# Side-chain chemistry at a minibinder interface with oxidoreductase subunit E

A surface that mixes hydrocarbon with charge sets a binder two tasks: it must shield nonpolar groups from water while leaving charged groups solvated or paired. The site considered here, on NAD(P)H-dependent oxidoreductase subunit E from Eubacteriales, places leucines and tyrosines beside lysines and an arginine. Its partner is a helical minibinder of 63 residues. All structures and outcomes are computed, and none has been checked by experiment.

Target sequence: MDQNTLHERFAEAAEYYAGRKGSRPTLEQEDTVALLRETQEIYGHIPPQALETISVCTGYKVPLLEKLIRLYPSLKLGAAAHEIVVCSGGRCGAKNAALMDRLKKGLAQLPEGTAVLRTQNCFKQCGKGPNIQVDGTLWNGCDAAAVDRILEMLRPKKG

Starting binder sequence: QSIAEEFEELEDIEDAAIFLKMALKRYEEMIKSGEPKEEIEEFRKELVAMMKELAELAKKLLN

Folding the sequences together gives this model.
Amino acid sequence: MDQNTLHERFAEAAEYYAGRKGSRPTLEQEDTVALLRETQEIYGHIPPQALETISVCTGYKVPLLEKLIRLYPSLKLGAAAHEIVVCSGGRCGAKNAALMDRLKKGLAQLPEGTAVLRTQNCFKQCGKGPNIQVDGTLWNGCDAAAVDRILEMLRPKKG
Amino acid sequence: QSIAEEFEELEDIEDAAIFLKMALKRYEEMIKSGEPKEEIEEFRKELVAMMKELAELAKKLLN
């Protein structure tokens, strides 16, 4: 089945349950678990990257959704995707945007769910920028070559 | 990792309370659906551990 078709099915399910939550701060637990089950039916497991959308739809923080999944043995959270954080603040804003774009393009050529890409404000290291965090490890002074090395590290190994 | 160990990772009392509520709801569901008695009893032990941990977290906030 085409990946676009799977994402469309997931988006439809998410919209349905967001509607069921309505104006309440959180969705009922039964409905939250139902959305998690449907997500698993669509993808074969619950992709970690889907939890951000589910969080918005249900009102529960991602760490709480992870723990909720642990309460139901029939639910399977997929392997944790790598986390890539690009610092968005400081004097390196345009360089950060270009590196972000290069990361997006490179990740599109890797298997679905390889990494989650996001931004956050820099912490007292703008003078060493552009900064990229990969699974919590900070890379200073990043350029296009650094991005390419990061993407190569994420490439699936044979076997 | 046990459910009680997952609970211990939560330092925010609001998040811990939400997770305990989720676990209590799951426990109620297990009883209503007639899950095996052994599984229900194991889960009950986890709940008791979670309740003890929440009491300790609340006690720290009072001191």
């Amino acid at each position: 089945m085409d990946q676009n078709t799977l994402h469309e099915r997931f988006a439809e399910a998410a919209e349905y349950y967001a509607g069921r939550k309505g104006s309440r701060p959180t969705l009922e637990q039964e409905d939250t678990v139902a959305l998690l089950r449907e997500t698993q039916e669509i993808y074969g497991h619950i992709p970690p990257q889907a939890l951000e959308t589910i969080s918005v739809c249900t009102g529960y923080k991602v760490p709480l959704l992870e723990k909720l999944i642990r309460l139901y043995p029939s639910l399977k959270l997929g392997a944790a995707a790598h986390e890539i954080v690009v610092c968005s603040g400081g004097r390196c804003g345009a360089k950060n945007a270009a590196l972000m774009d290069r990361l997006k393009k490179g990740l599109a050529q890797l298997p679905e769910g390889t990494a989650v890409l996001r931004t956050q404000n820099c912490f007292k290291q703008c003078g060493k920028g552009p900064n990229i965090q990969v699974d919590g490890t900070l890379w200073n002074g990043c350029d296009a070559a650094a991005v390419d090395r990061i993407l190569e590290m994420l490439r699936p190994k044979k076997g | 990792q046990s459910i009680a160990e997952e609970f211990e990772e939560l330092e925010d009392i609001e998040d811990a309370a939400i997770f305990l509520k989720m676990a209590l709801k799951r426990y109620e569901e297990m009883i209503k659906s007639g899950e095996p008695k052994e599984e229900i009893e194991e889960f009950r032990k986890e709940l008791v551990a979670m309740m003890k941990e929440l009491a300790e977290l609340a006690k720290k906030l009072l001191n």

The target presents Gln29, Leu64, Lys67, Leu68, Arg70 and Leu71 on helices, and Tyr60, Lys61, Tyr72 and Pro73 on loops. The binder's first helix lies by Lys67, Arg70 and Leu71, its second spans the site from Lys61 to Tyr72, and its third reaches Leu71 through Phe43. Every mutation is made in the binder, and each design is compared with the baseline, the best design up to that point.

## The outer surface and the contacts around target Lys67

Binding to the target under Lys52Met is predicted to be preserved. Neither side chain at this third-helix position makes a steady contact with the target. Elsewhere, binder Glu29 no longer sits close to the like charge of target Glu30, but this brings no evident benefit, and the mutation is not retained.

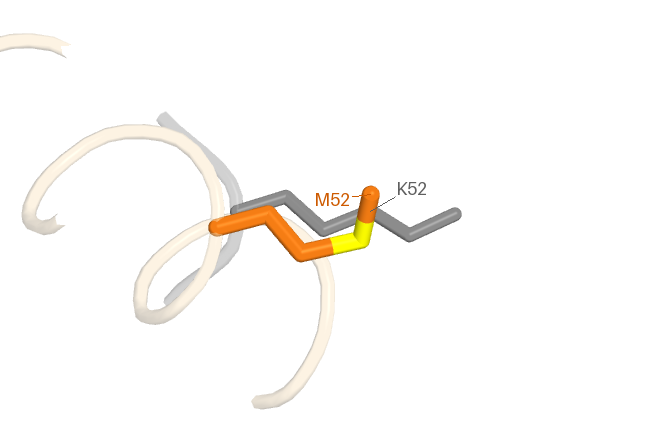
Lys52Met, with the old side chain in gray and the new in orange; target residues, blue in these close-ups, are too distant to be drawn here. Here and below, any dashes link polar atoms that lie close in one sampled model; the text counts only contacts that most of the models share.

Together, Glu6Tyr, Ile18Leu and Phe19Val leave predicted binding about as it is. Binder Glu6 forms salt bridges with target Lys67 and Arg70, whereas tyrosine only grazes Lys67. Position 18 keeps target Leu64 but loses Tyr60, and position 19 keeps Lys67 but loses Leu71. Binder Ile3 and Glu9 also disengage, while binder Lys25 gains a salt bridge to target Glu28. That new pair may partly offset the losses. The baseline stands.

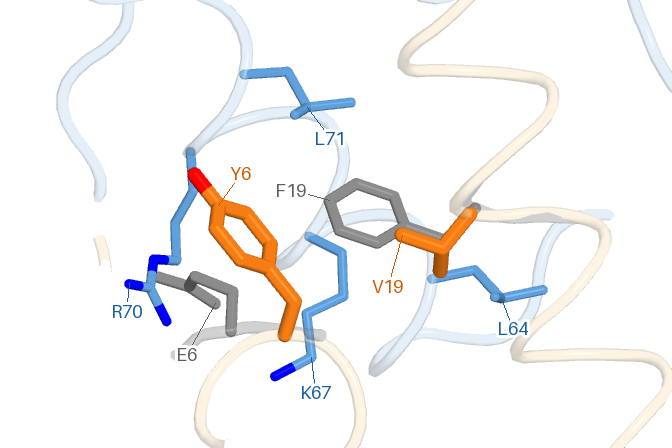
Phe19Val and Glu6Tyr near target Leu64, Lys67, Arg70 and Leu71, with the old binder laid onto the new pose.

The design carrying Glu6Ser, Asp15Ser and Phe43Tyr is predicted to have much lower affinity. Binder Ser6 hydrogen-bonds to target Arg70 but cannot form salt bridges. Ser15 gives up the ion pair with target Lys61 and scarcely reaches Leu64, while Tyr43 still rests against Leu71. Removing both carboxylates from a basic surface is a plausible cause, although the added tyrosine hydroxyl may contribute. The set is discarded.

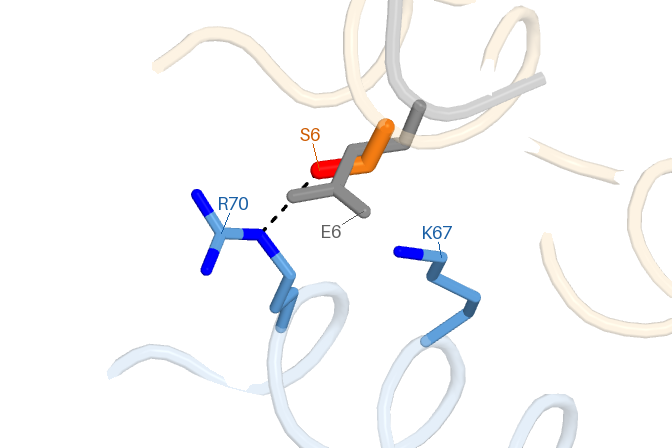
Glu6Ser beside target Lys67 and Arg70.

## The leucine patch and its surroundings

Introduced into the binder, Phe19Leu, Met22Arg and Ala23Glu give a severely compromised predicted affinity. In the baseline, these second-helix positions cover target Tyr60, Leu68 and Leu71, as well as Gln29 and Lys67. The variant cannot be placed on the target with confidence, so its contacts are unknown. Burying new charges against a nonpolar patch would be costly and may explain the result. None of the mutations is kept.

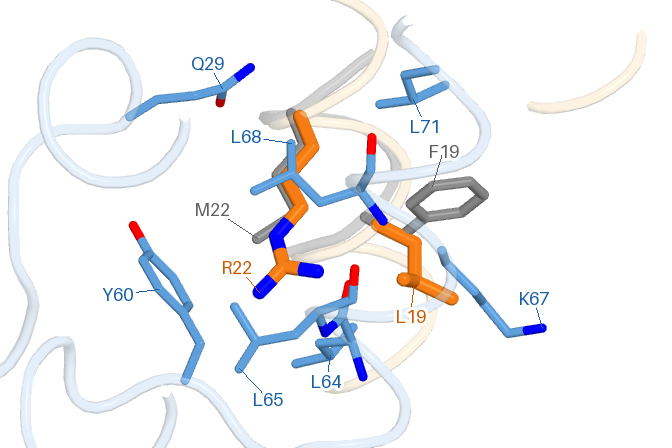
Phe19Leu and Met22Arg, laid onto the baseline pose, near target Gln29, Tyr60, Leu64, Lys67, Leu68 and Leu71.

With Val48Ile, modelled binding is essentially unchanged. The mutation adds a methylene group in the third helix, where neither residue steadily touches the target. The baseline keeps valine.

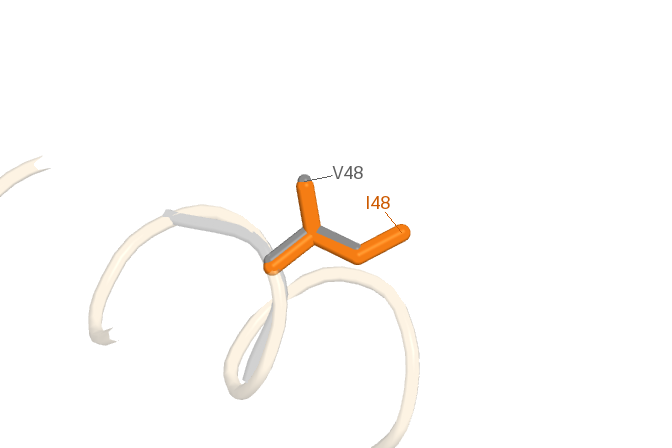
Val48Ile, with no target residue near enough to draw.

The effect of Glu6Asp, Phe7Leu and Met22Phe is to strengthen predicted binding. Binder Asp6 keeps the salt bridges to target Lys67 and Arg70 with a shorter side chain, and position 7 stays off the target. Phe22, like methionine, lies against target Gln29, Tyr60 and Leu68 and preserves a backbone hydrogen bond with Gln29. Since the partners hardly change, the gain may come from a rigid ring filling the same space better, or from a less flexible carboxylate. Neither can be credited alone. All three mutations enter the baseline.

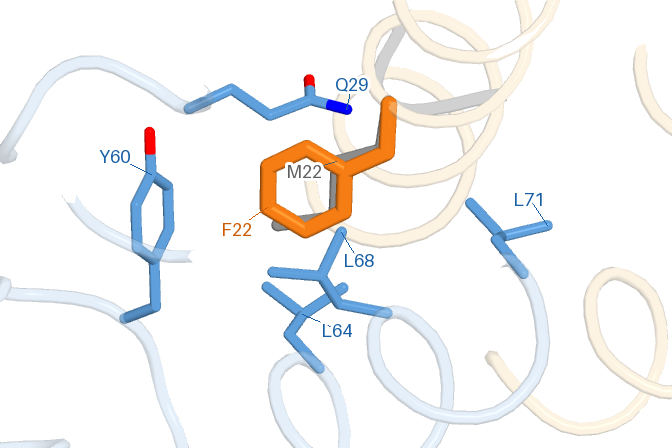
Met22Phe among target Gln29, Tyr60, Leu64, Leu68 and Leu71.

The combination of Asp15Ser, Ala23Ile and Arg26Phe is computed to lower affinity. Binder Ser15 again forfeits the salt bridge to target Lys61. Ile23 remains against Leu71, and Phe26 spreads over Leu71, Tyr72 and Pro73 but cannot reproduce arginine's hydrogen bond to the Leu71 backbone. Binder Glu9 and Leu10 gain some packing, while Ile3 leaves Leu71. The added nonpolar contact apparently fails to repay the lost polar interactions, and the baseline is unchanged.

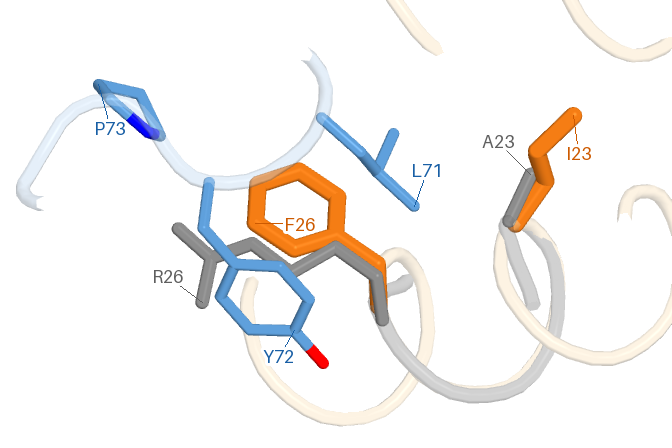
Arg26Phe and Ala23Ile beside target Leu71, Tyr72 and Pro73.

## The polar rim

Lys25Arg gives an affinity that is predicted to be conserved. Both side chains are long and positively charged, and both lie along target Gln29. The guanidinium group finds no additional partner, so lysine stays.

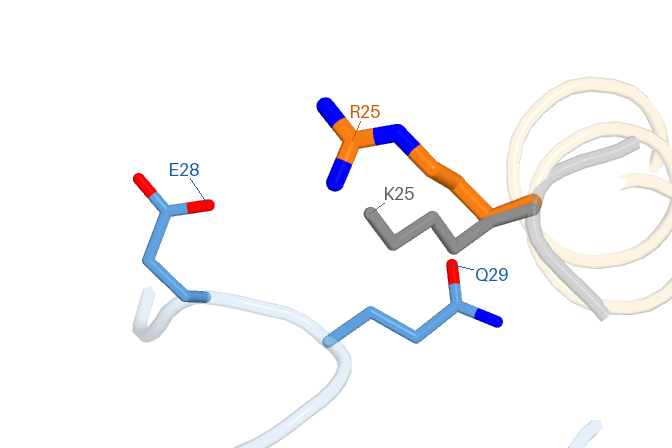
Lys25Arg near target Glu28 and Gln29.

Binding under Asp6Arg, Phe19Asn and Glu29Asp is predicted to be impaired. Binder Arg6 loses the salt bridges to target Lys67 and Arg70, which now share its charge. Asn19 keeps Lys67 but not Leu71, and Asp29 no longer reaches or hydrogen-bonds to target Tyr72. Binder Gln1, Ile3 and Glu9 also let go, though Phe22 gains target Leu64. Because the earlier design with Tyr6 and Val19 tolerates similar losses, charge repulsion, the polar asparagine or the missing Tyr72 bond may make the difference. The mutations are dropped.

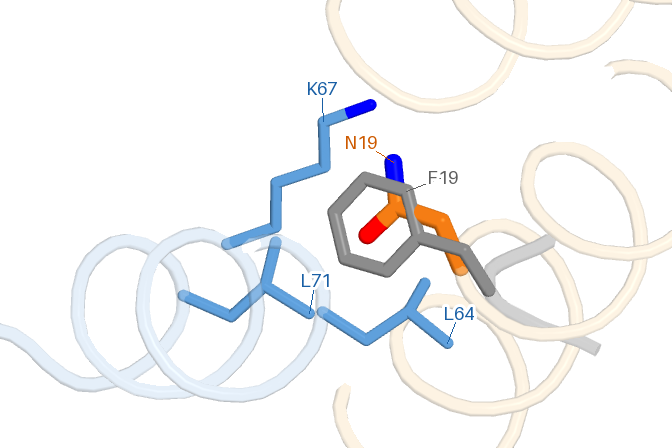
Phe19Asn near target Leu64, Lys67 and Leu71, with the old binder laid onto the new pose.

## The second helix and its neighbours

On its own, Ile18Leu leaves expected binding much as it is. Leucine keeps target Leu64 and loses Tyr60, while binder Phe22 takes over a contact with Leu64 that Asp15 gives up. Either branched side chain appears adequate here, and the baseline retains isoleucine.

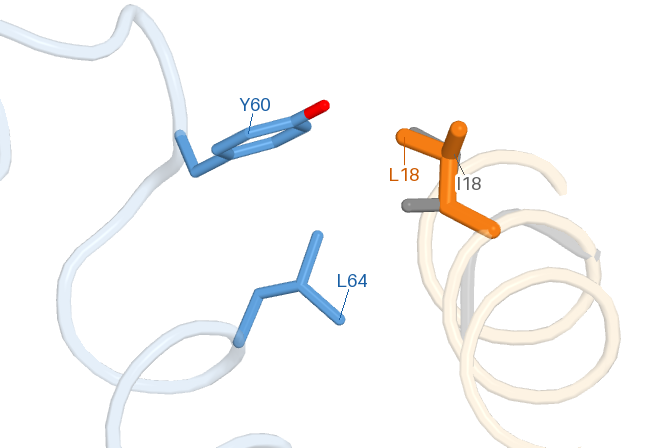
Ile18Leu beside target Tyr60 and Leu64.

Phe22Ala is predicted to lower affinity sharply. The backbone hydrogen bond with target Gln29 survives, but a methyl group cannot replace the ring's packing against Gln29, Tyr60 and Leu68. Binder Ile18 also loses Tyr60. As the only mutation in this design, it isolates the importance of position 22, most likely for filling the space among these target residues. Phenylalanine is kept.

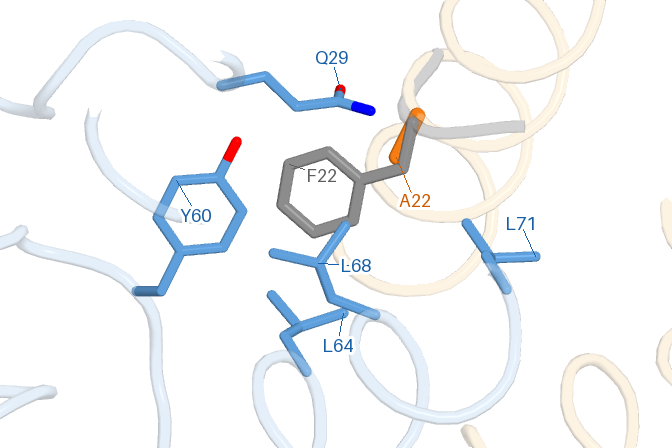
Phe22Ala among target Gln29, Tyr60, Leu64, Leu68 and Leu71.

Introducing Leu20Ala gives an improved predicted affinity. Neither residue has a steady contact with the target, and the only new interaction is between binder Leu10 and target Leu64. Alanine favors helices, and its small size may let the binder's helices settle differently, but the contacts do not establish a mechanism. This design becomes the baseline.

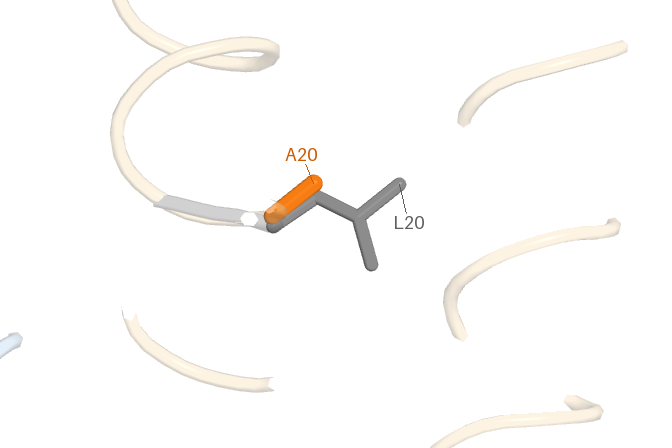
Leu20Ala, with no target residue within drawing distance.

Under Glu9Gln, Leu10Tyr and Phe22Trp, modelled binding is greatly impaired. Binder Gln9 loses the salt bridge to target Lys67, and Tyr10 holds neither Leu64 nor Lys67. Binder Gln1 and Asp6 both loosen their hold on target Arg70. Trp22 keeps phenylalanine's partners and adds Leu64, so the visible damage lies along the first helix, although the larger ring could help displace it. The set is not adopted.

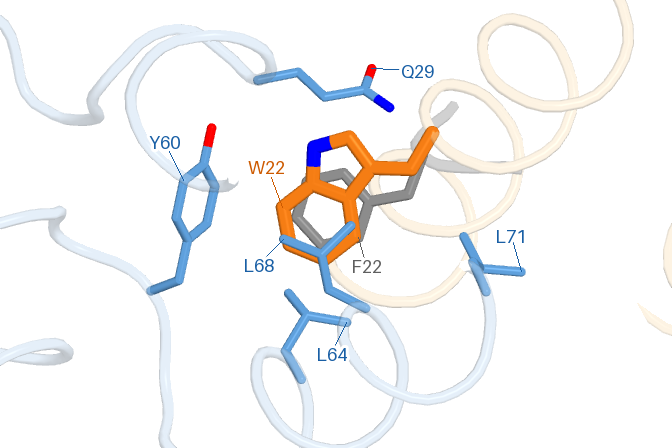
Phe22Trp among target Gln29, Tyr60, Leu64, Leu68 and Leu71.

## The flanks of target Leu71 and the outer surface

Ile3Leu, Glu28Met and Lys32Arg together make little difference to predicted binding. Binder Leu3 only brushes target Leu71, against which isoleucine rests, and binder positions 28 and 32 remain free of steady contacts. Binder Phe22 gains target Leu64 while Leu10 loses Lys67. These small shifts suggest some latitude at position 3. The baseline is unaltered.

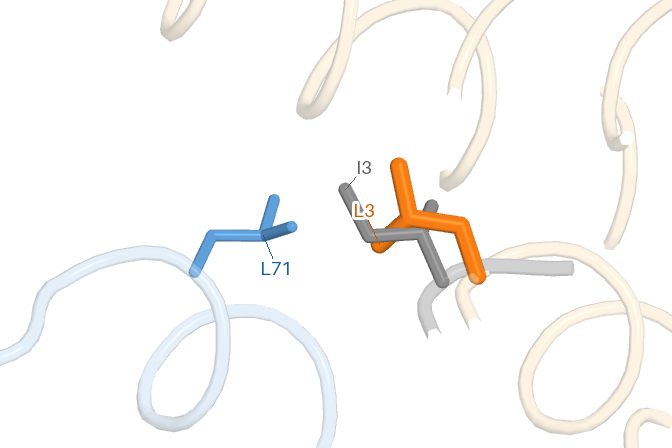
Ile3Leu beside target Leu71.

The design with Asp6Glu, Phe22Val and Phe43Arg is computed to bind far more weakly. Binder Val22 touches only target Gln29, losing Tyr60, Leu68 and the backbone hydrogen bond. Arg43 still meets Leu71 but brings a charge to it. Glu6 makes no steady contact, although it forms salt bridges in the starting design, and binder Gln1, Ile3 and Glu9 detach too. New contacts from binder Phe19, Arg26 and Glu46 do not compensate. The undersized valine is a likely contributor, given the alanine result, and the mutations are discarded.

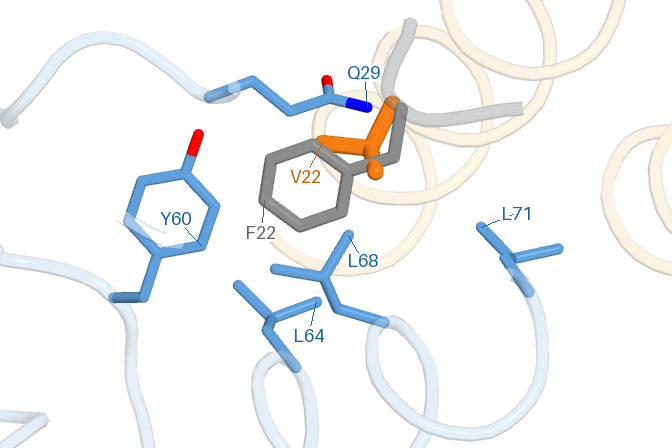
Phe22Val among target Gln29, Tyr60, Leu64, Leu68 and Leu71.

Val48Ile, now made in the current baseline, again gives a conserved predicted affinity. The position stays clear of the target, and binder Leu10 loses its contact with target Lys67 at no evident cost. Valine is retained.

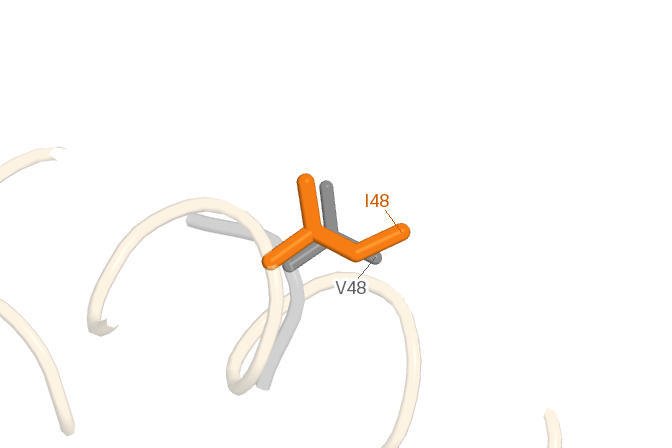
Val48Ile, with no target residue close enough to appear.

## What the target wants from a binder

The best design carries Glu6Asp, Phe7Leu, Leu20Ala and Met22Phe. Its interface is modelled with confidence, and it is predicted to bind better than the starting design.

Final binder sequence: QSIAEDLEELEDIEDAAIFAKFALKRYEEMIKSGEPKEEIEEFRKELVAMMKELAELAKKLLN

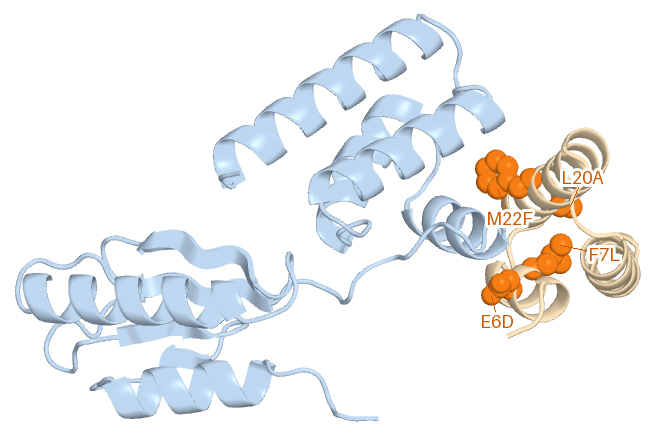
The final complex, with the target in pale blue, the binder in pale orange and side chains that differ from the start as orange spheres.

The predictions most clearly favor a large nonpolar side chain at binder position 22, against target Gln29, Tyr60 and Leu68. Phenylalanine fills this role and methionine is workable. Alanine is too small, and valine, arginine and tryptophan each occur in much poorer designs with other mutations. Binder Ile3, Leu10, Ile18, Phe19, Ala23 and Phe43 extend the nonpolar cover over target Leu64 and Leu71, with some tolerance for aliphatic replacements at positions 3, 18 and 19. Behind the interface, alanine is preferred to leucine at position 20.

At the rim, the predictions favor binder carboxylates facing the target's basic residues: Asp6 at Lys67 and Arg70, Glu9 at Lys67, and Asp15 at Lys61. This evidence comes from combined mutations, and one design loses the salt bridges at positions 6 and 9 without a net penalty. Binder Arg26 and Glu29 supply hydrogen bonds to the target's Leu71 backbone and Tyr72. The changes to avoid are shrinking position 22, placing charge on the leucine patch, facing Lys67 and Arg70 with a positive side chain, and giving up several polar contacts in exchange for extra nonpolar bulk.